# Side-chain swaps in a minibinder for a Salmonella cytoplasmic protein

The target is a cytoplasmic protein from Salmonella enterica.

Target sequence: MKIEYQEGGAESRLVITSGFLWWRKHIRLVDEILLRVPELRAVSEGFFIVTTTVSGFAADVLQAEMIVEGLGYKVMNAEMIHNSCMEADK

Starting minibinder sequence: SEEEEDRLADEGERLMMAAFATLSLDAVRRAAREIKSRFERAGYWTRDIRESLEDPEPKALRAISEMQQ

A model of the two together, with the target as the first chain:
């Protein structure tokens, strides 16, 4: 499961990406976020690789980040994702 | 360990994706059995993994239908 924080202009996003073998764990995590921070919106897409974008105001998205970190997940920021992407593109 | 479990999951997802690419439910079901076997041998065959694997057929049918359009 990969969790990315993405800053945006009007809204920030927490992007949660999981393979299908983690669907149950993925769904439980997203439900926990929305239960505890109901101001956020979640949109899920994909079959084999499920991507859920949790979006809203930066303060609310940062609260969601703290929740997932408290559950033991690591959250990558845009700087970390950028470096990873450059390595993969070689 | 969690790292070994993650590797097993990554490999299993690749096997399933390759099976879906053939547009064959039999291939999808064979991939599911292979993934189960790998998790069982490693000791990571959990309910969450089992439930995730036991529902590939409806998603496979939807994906195959979309790829054929």
């Amino acid at each position: 499961m990969k969790i990315e924080y993405q800053e945006g202009g009007a809204e920030s996003r927490l992007v949660i990406t999981s393979g299908f073998l983690w669907w149950r764990k993925h769904i439980r995590l997203v439900d926990e976020i929305l239960l505890r921070v109901p101001e956020l919106r979640a949109v899920s897409e994909g079959f084999f690789i499920v991507t859920t974008t949790v979006s809203g105001f930066a303060a609310d998205v940062l609260q969601a980040e703290m929740i997932v970190e408290g559950l033991g997940y690591k959250v990558m920021n845009a700087e970390m994702i950028h470096n990873s992407c450059m390595e993969a593109d070689k | 360990s969690e790292e070994e479990e993650d590797r097993l999951a990554d490999e299993g997802e690749r096997l399933m994706m390759a099976a879906f690419a053939t547009l064959s439910l039999d291939a999808v079901r064979r991939a599911a059995r292979e993934i189960k076997s790998r998790f069982e041998r490693a000791g990571y065959w959990t309910r969450d993994i089992r439930e995730s694997l036991e529902d590939p057929e409806p998603k496979a049918l939807r994906a195959i239908s979309e790829m054929q359009q």

Every structure and outcome here is a computed prediction, and none has been checked by experiment.

## Step 1: F20A

Problem: Is F20A, in the binder's first helix, predicted to improve binding to the target?

Solution: No, it's roughly neutral. The binder finds no reliable placement with either the aromatic ring or the small methyl group, so there are no contacts to compare. The starting design remains the parent sequence, the best design so far and the basis for the next swap.

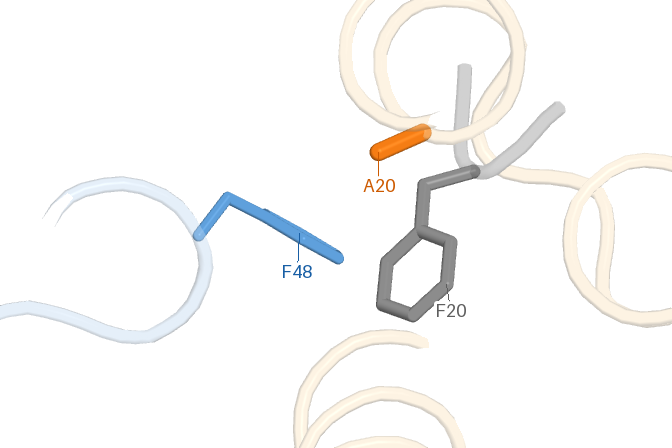
Binder swap F20A near target F48, with the old side chain gray, the new one orange and the target blue. Here and below, any dashes link polar atoms that lie close in one sampled model; some don't hold up in repeat predictions, and the text doesn't count them.

## Step 2: P56L

Problem: Would P56L, in helix 3, be a predicted gain or loss for binding?

Solution: A large gain. The previously uncertain complex becomes well defined, with binder L56 resting against target F20, F47 and F48. Leucine probably gives these aromatic loop residues a nonpolar partner, and removing proline may also steady the helix. P56L enters the parent sequence.

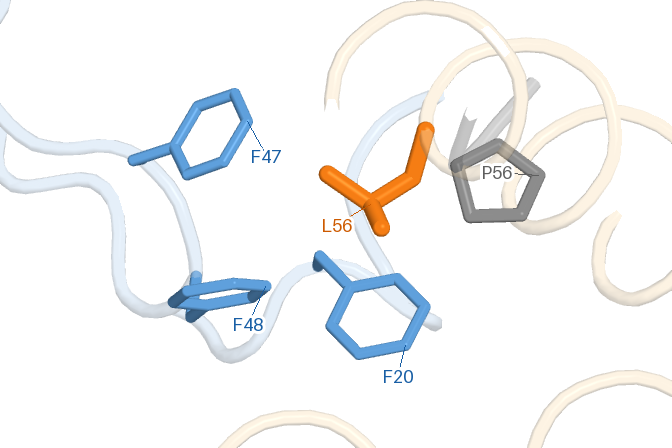
Binder swap P56L with target F20, F47 and F48.

## Step 3: E13F/L53I

Problem: Does E13F/L53I make this a better binder in the model?

Solution: No, a worse one. In helix 1, binder E13 touches target G19 and F20 and hydrogen-bonds to the F20 backbone. Phenylalanine reaches target F20, F48 and I49 but cannot form that bond. In helix 3, L53I trades target F20 for L21. Either change could be responsible, and neither is kept.

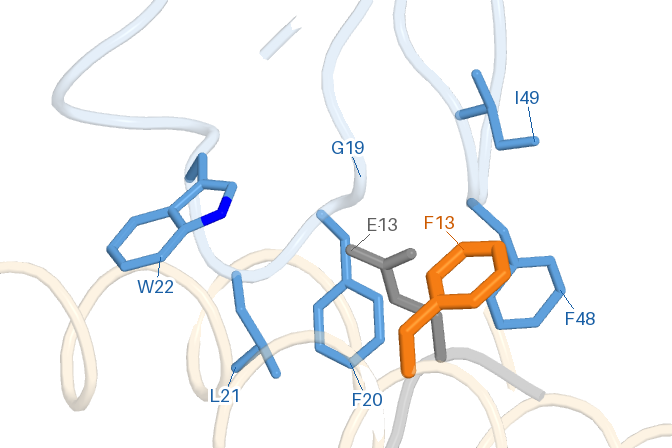
Binder swap E13F with target G19, F20, L21, W22, F48 and I49.

## Step 4: A60V

Problem: If we swap in A60V, is the binder expected to hold onto the target any differently?

Solution: Yes, it holds on less well. Binder A60, in helix 3, only grazes target F47, whereas valine meets both F47 and F48. However, binder F20 and L56 both lose contact with target F47, suggesting that the added bulk displaces useful packing in this background. The parent sequence stays.

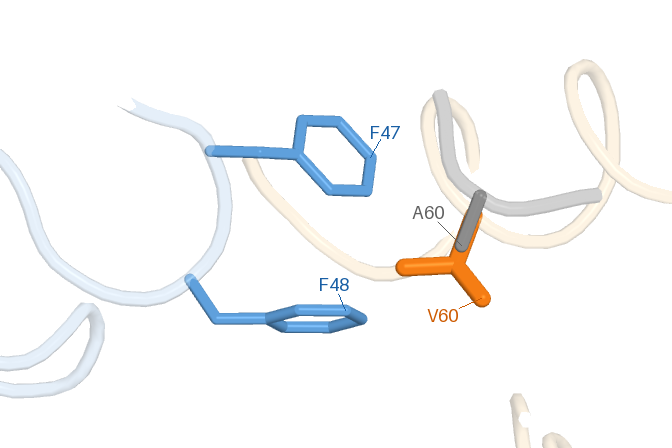
Binder swap A60V beside target F47 and F48.

## Step 5: A9K/F39Y

Problem: Is A9K/F39Y predicted to be a stronger or weaker binder than the parent sequence?

Solution: Weaker. Binder A9, in helix 1, sits against target L21 and W22, while lysine keeps only W22. Binder E5 and I49 also lose target W22. Position 39, in helix 2, touches target L21 with either ring. A long, charged side chain may suit this nonpolar patch poorly, though the tyrosine hydroxyl could also contribute. Both swaps are dropped.

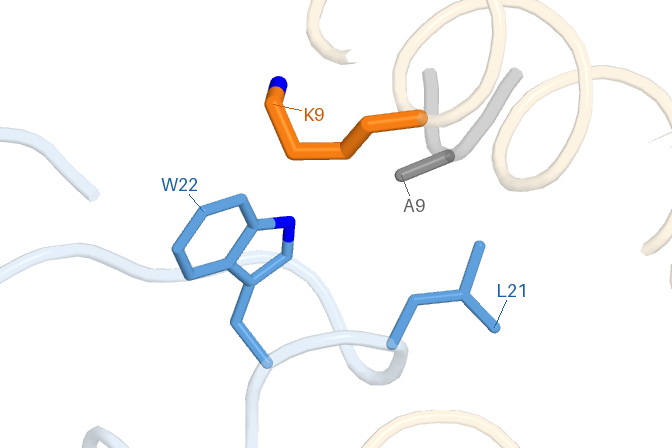
Binder swap A9K with target L21 and W22.

## Step 6: M16I/L53M

Problem: Does M16I/L53M make this a weaker binder in the prediction?

Solution: Yes, much weaker. Binder position 16, in helix 1, still touches target F20 and F48, and position 53 adds target L21 to F20. Binder S52 even gains a hydrogen bond to the backbone of target W23. These contacts do not explain the loss, and the parent sequence is unchanged.

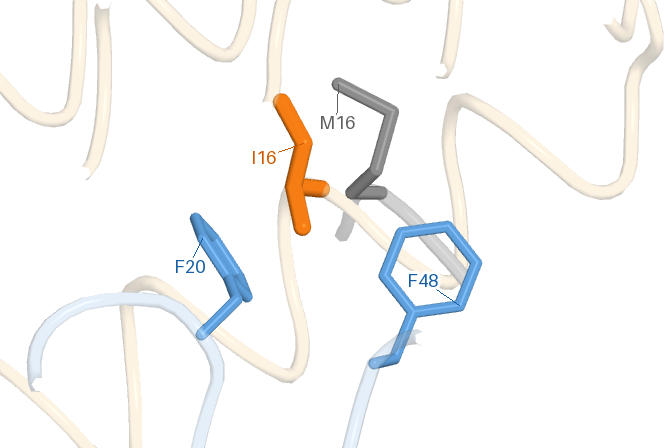
Binder swap M16I with target F20 and F48.

## Step 7: E5L/P58A

Problem: Does E5L/P58A improve computed binding to the target?

Solution: Yes. In helix 1, binder E5 lies against target W22, while leucine finds a nonpolar match in target L21. Position 58 makes no lasting target contact either way, but alanine may favor helix 3 more than proline does.

The binder also shifts. Its S52 meets target F20, its A60 meets target F48, and its K59 hydrogen-bonds to the target F47 backbone. Binder M16 leaves target F20, binder I35 leaves target L21, and binder D48 loses its salt bridge to target R28. Both swaps join the parent sequence, and their effects cannot be separated.

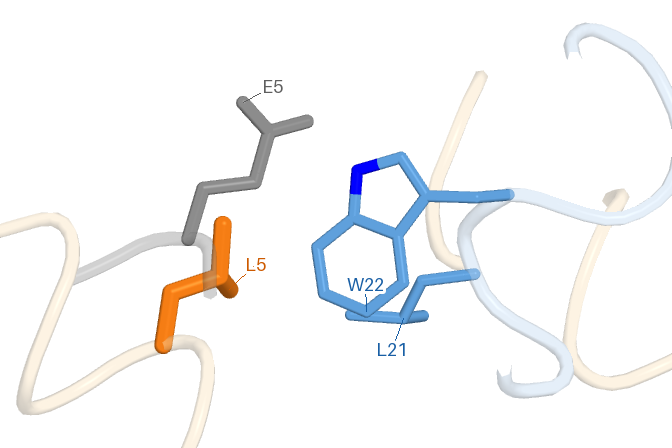
Binder swap E5L with target L21 and W22.

## Step 8: M16Q/L56Y

Problem: Would M16Q/L56Y be a gain or a loss for modelled binding?

Solution: A large loss. Binder Y56 keeps leucine's contacts with target F20, W23 and F48 and adds F47, while M16Q trades target F48 for F20. The salt bridge from binder D48 to target R28 returns, but binder E13 and K59 lose their hydrogen bonds to the target backbone. Both swaps bring polar groups into an aromatic patch, which may be costly. Neither is kept.

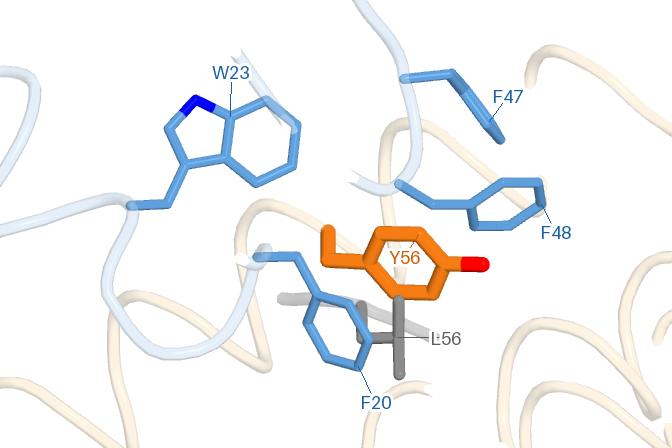
Binder swap L56Y among target F20, W23, F47 and F48.

## Step 9: L5A/D55A

Problem: Is L5A/D55A expected to make this a better binder?

Solution: No, a far worse one. Binder D55, in helix 3, touches target W23 and forms a salt bridge with target R24. Alanine touches target F20 and W23 but has no charge to offer. L5A exchanges target L21 for W22, and the binder repositions. Losing the charge pair, the leucine packing or both could explain the result. The parent sequence stands.

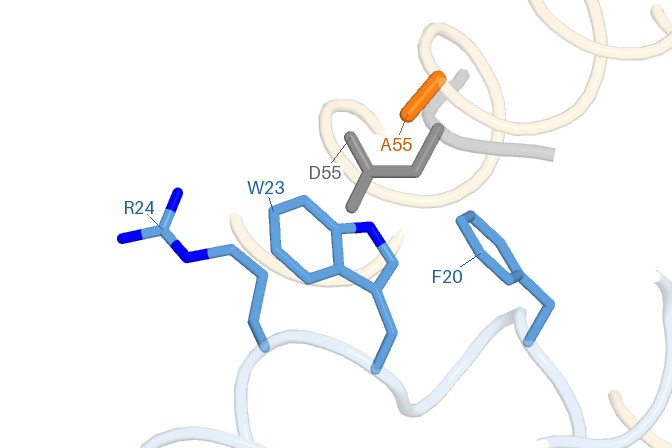
Binder swap D55A with target F20, W23 and R24.

## Step 10: E51D/S52N

Problem: With E51D/S52N in helix 3, does the modelled binder hold onto the target any differently?

Solution: Yes, its hold is much poorer. The shorter binder D51 still touches target R24 but loses the salt bridge. Binder N52 keeps serine's contacts with target F20 and L21 and adds a hydrogen bond to the L21 backbone. Both new residues favor helices less than those they replace, which may matter, but the cause is not isolated. Both are discarded.

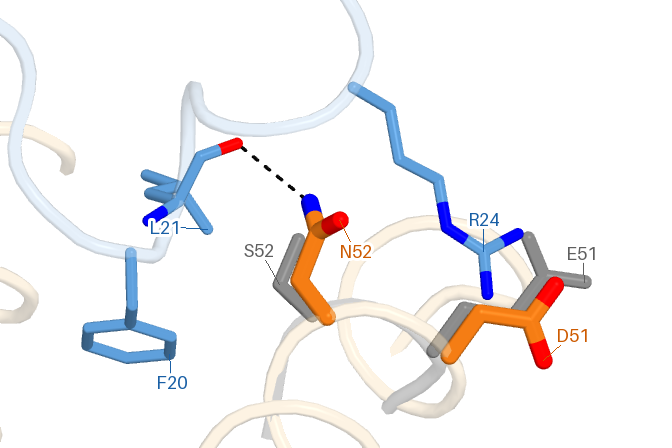
Binder swaps E51D/S52N with target F20, L21 and R24.

## Step 11: L5I/A63L

Problem: Is L5I/A63L computed to be a stronger or weaker binder than the parent sequence?

Solution: Far weaker. Binder L5 rests against target L21, whereas isoleucine, which branches closer to the backbone, only brushes it. In helix 3, binder position 63 meets target F47 as either alanine or leucine. Looser packing at 5 or crowding at 63 is plausible, and the parent sequence is retained.

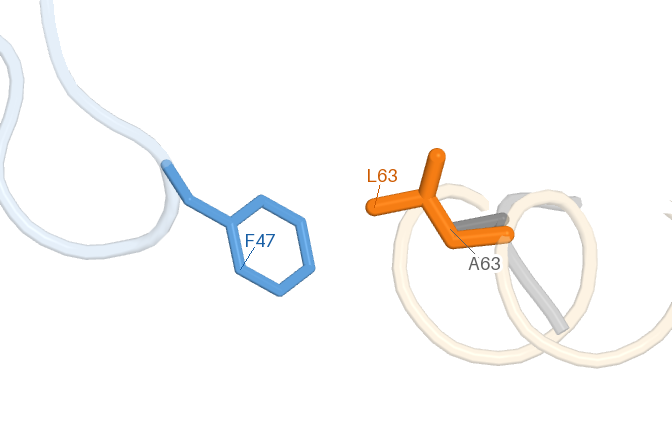
Binder swap A63L beside target F47.

## Step 12: E13D/D55E

Problem: Is E13D/D55E predicted to make this a weaker binder?

Solution: Yes, far weaker. Binder D13 keeps the hydrogen bond to the target F20 backbone and adds one to L21. Binder E55, however, gives up target W23 and the R24 salt bridge for target F20. The binder shifts, and its A9 and I49 lose target L21. Both swaps preserve charge, so side-chain length probably matters at one or both sites. Neither is carried forward.

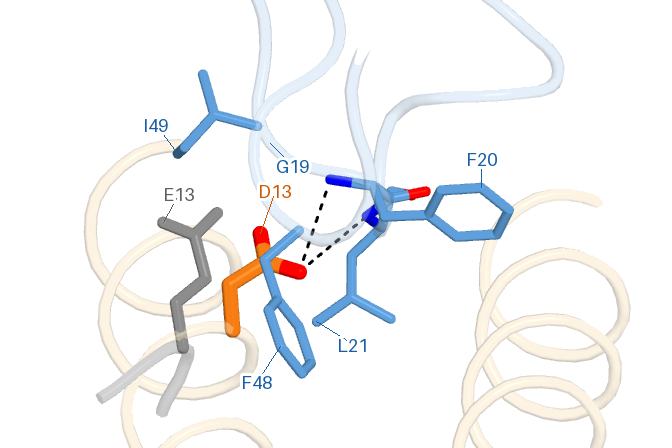
Binder swap E13D with target G19, F20, L21, F48 and I49.

## Step 13: I49V/A60V

Problem: Does I49V/A60V, in helix 3, improve predicted binding?

Solution: Yes. The smaller binder V49 still touches target L21, and binder V60 adds target F47 to alanine's contact with F48. Binder S52 gains a hydrogen bond to the target L21 backbone, while binder E13 moves to target F48 and loses its bond to target F20.

A60V alone lowers predicted binding in step 4, so its effect may depend on I49V or on the shift that accompanies E5L/P58A. The gain could also come from I49V itself. Both swaps enter the parent sequence.

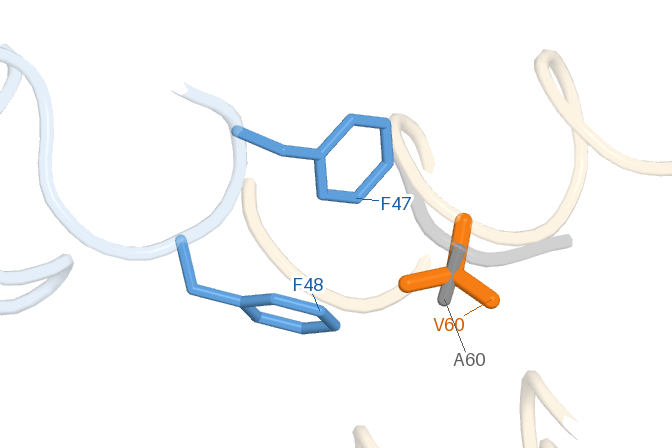
Binder swap A60V with target F47 and F48.

## Step 14: V60L

Problem: Would V60L be a gain or a loss for expected binding?

Solution: A large loss. Binder V60 fits against target F47 and F48, but with leucine the complex can no longer be placed reliably. The likely reason is too little room beside these rings for a longer side chain. Valine stays.

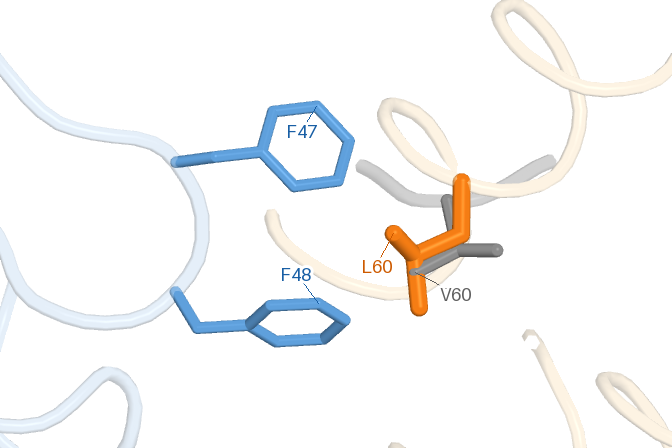
Binder swap V60L beside target F47 and F48.

## Step 15: E51R

Problem: Does E51R make this a better binder in the model?

Solution: No, it's about the same. Binder R51 still lies against target R24, although reversing the charge removes the salt bridge. That bridge therefore seems dispensable, and its loss alone is unlikely to explain step 10. The parent sequence keeps E51.

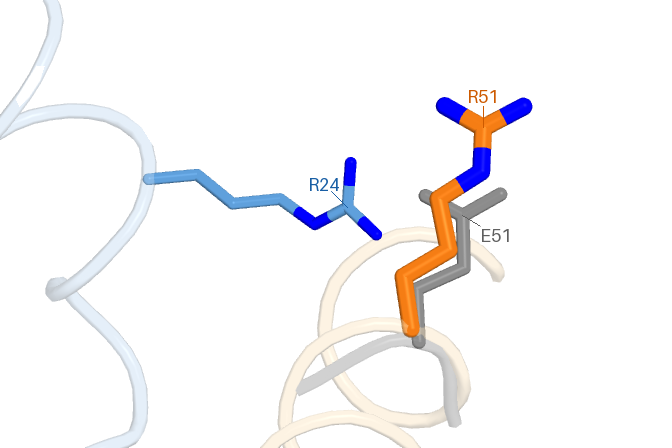
Binder swap E51R beside target R24.

## Step 16: D55E/L56F

Problem: If we swap in D55E/L56F, does the predicted hold on the target change?

Solution: Yes, it weakens sharply. Binder E55 keeps the salt bridge to target R24 but loses W23. Binder F56 keeps target F20 and F48 but trades W23 for F47. Binder L5 and A9 also move from target L21 to W22. The larger side chains may disturb packing around target W23 and L21, though neither can be blamed alone. Neither is kept.

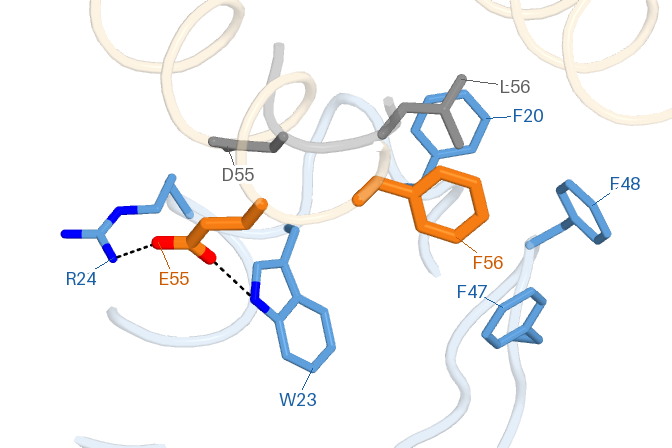
Binder swaps D55E/L56F with target F20, W23, R24, F47 and F48.

## The resulting design

The best design comes from step 13 and carries E5L/I49V/P56L/P58A/A60V. It is predicted to bind far better than the start, with a confidently modelled interface.

Final sequence: SEEELDRLADEGERLMMAAFATLSLDAVRRAAREIKSRFERAGYWTRDVRESLEDLEAKVLRAISEMQQ

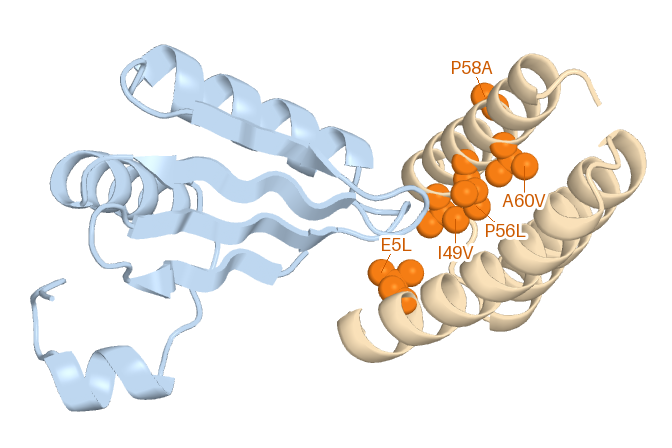
The whole final complex, with the target pale blue, the binder pale orange and side chains that differ from the start as orange spheres.

## What this target wants from a binder

The predictions favor nonpolar side chains of closely matched size against two target loops, one bearing F20 and L21, the other F47 and F48. Leucine at binder position 56 has the clearest support, spanning target F20, W23 and F48. Binder M16, M17, F20, V60 and A63 cover the target F47 and F48 rings, while binder L5, A9, F39 and V49 surround target L21.

Among polar contacts, the favored design pairs binder D55 with target R24 and has binder S52 and K59 hydrogen-bonding to the backbone of target L21 and F47, respectively. Binder position 51 accepts either glutamate or arginine.

The predictions argue against proline at binder position 56 and leucine at 60, where even valine is favored only in some combinations. Paired swaps suggest, less firmly, avoiding aromatic rings at 56, lysine at 9, extra bulk at 63 and replacements for binder L5, E13, M16, S52, L53 or D55. Added contacts often accompany weaker predicted binding, so a swap is best judged by its effect on the whole interface.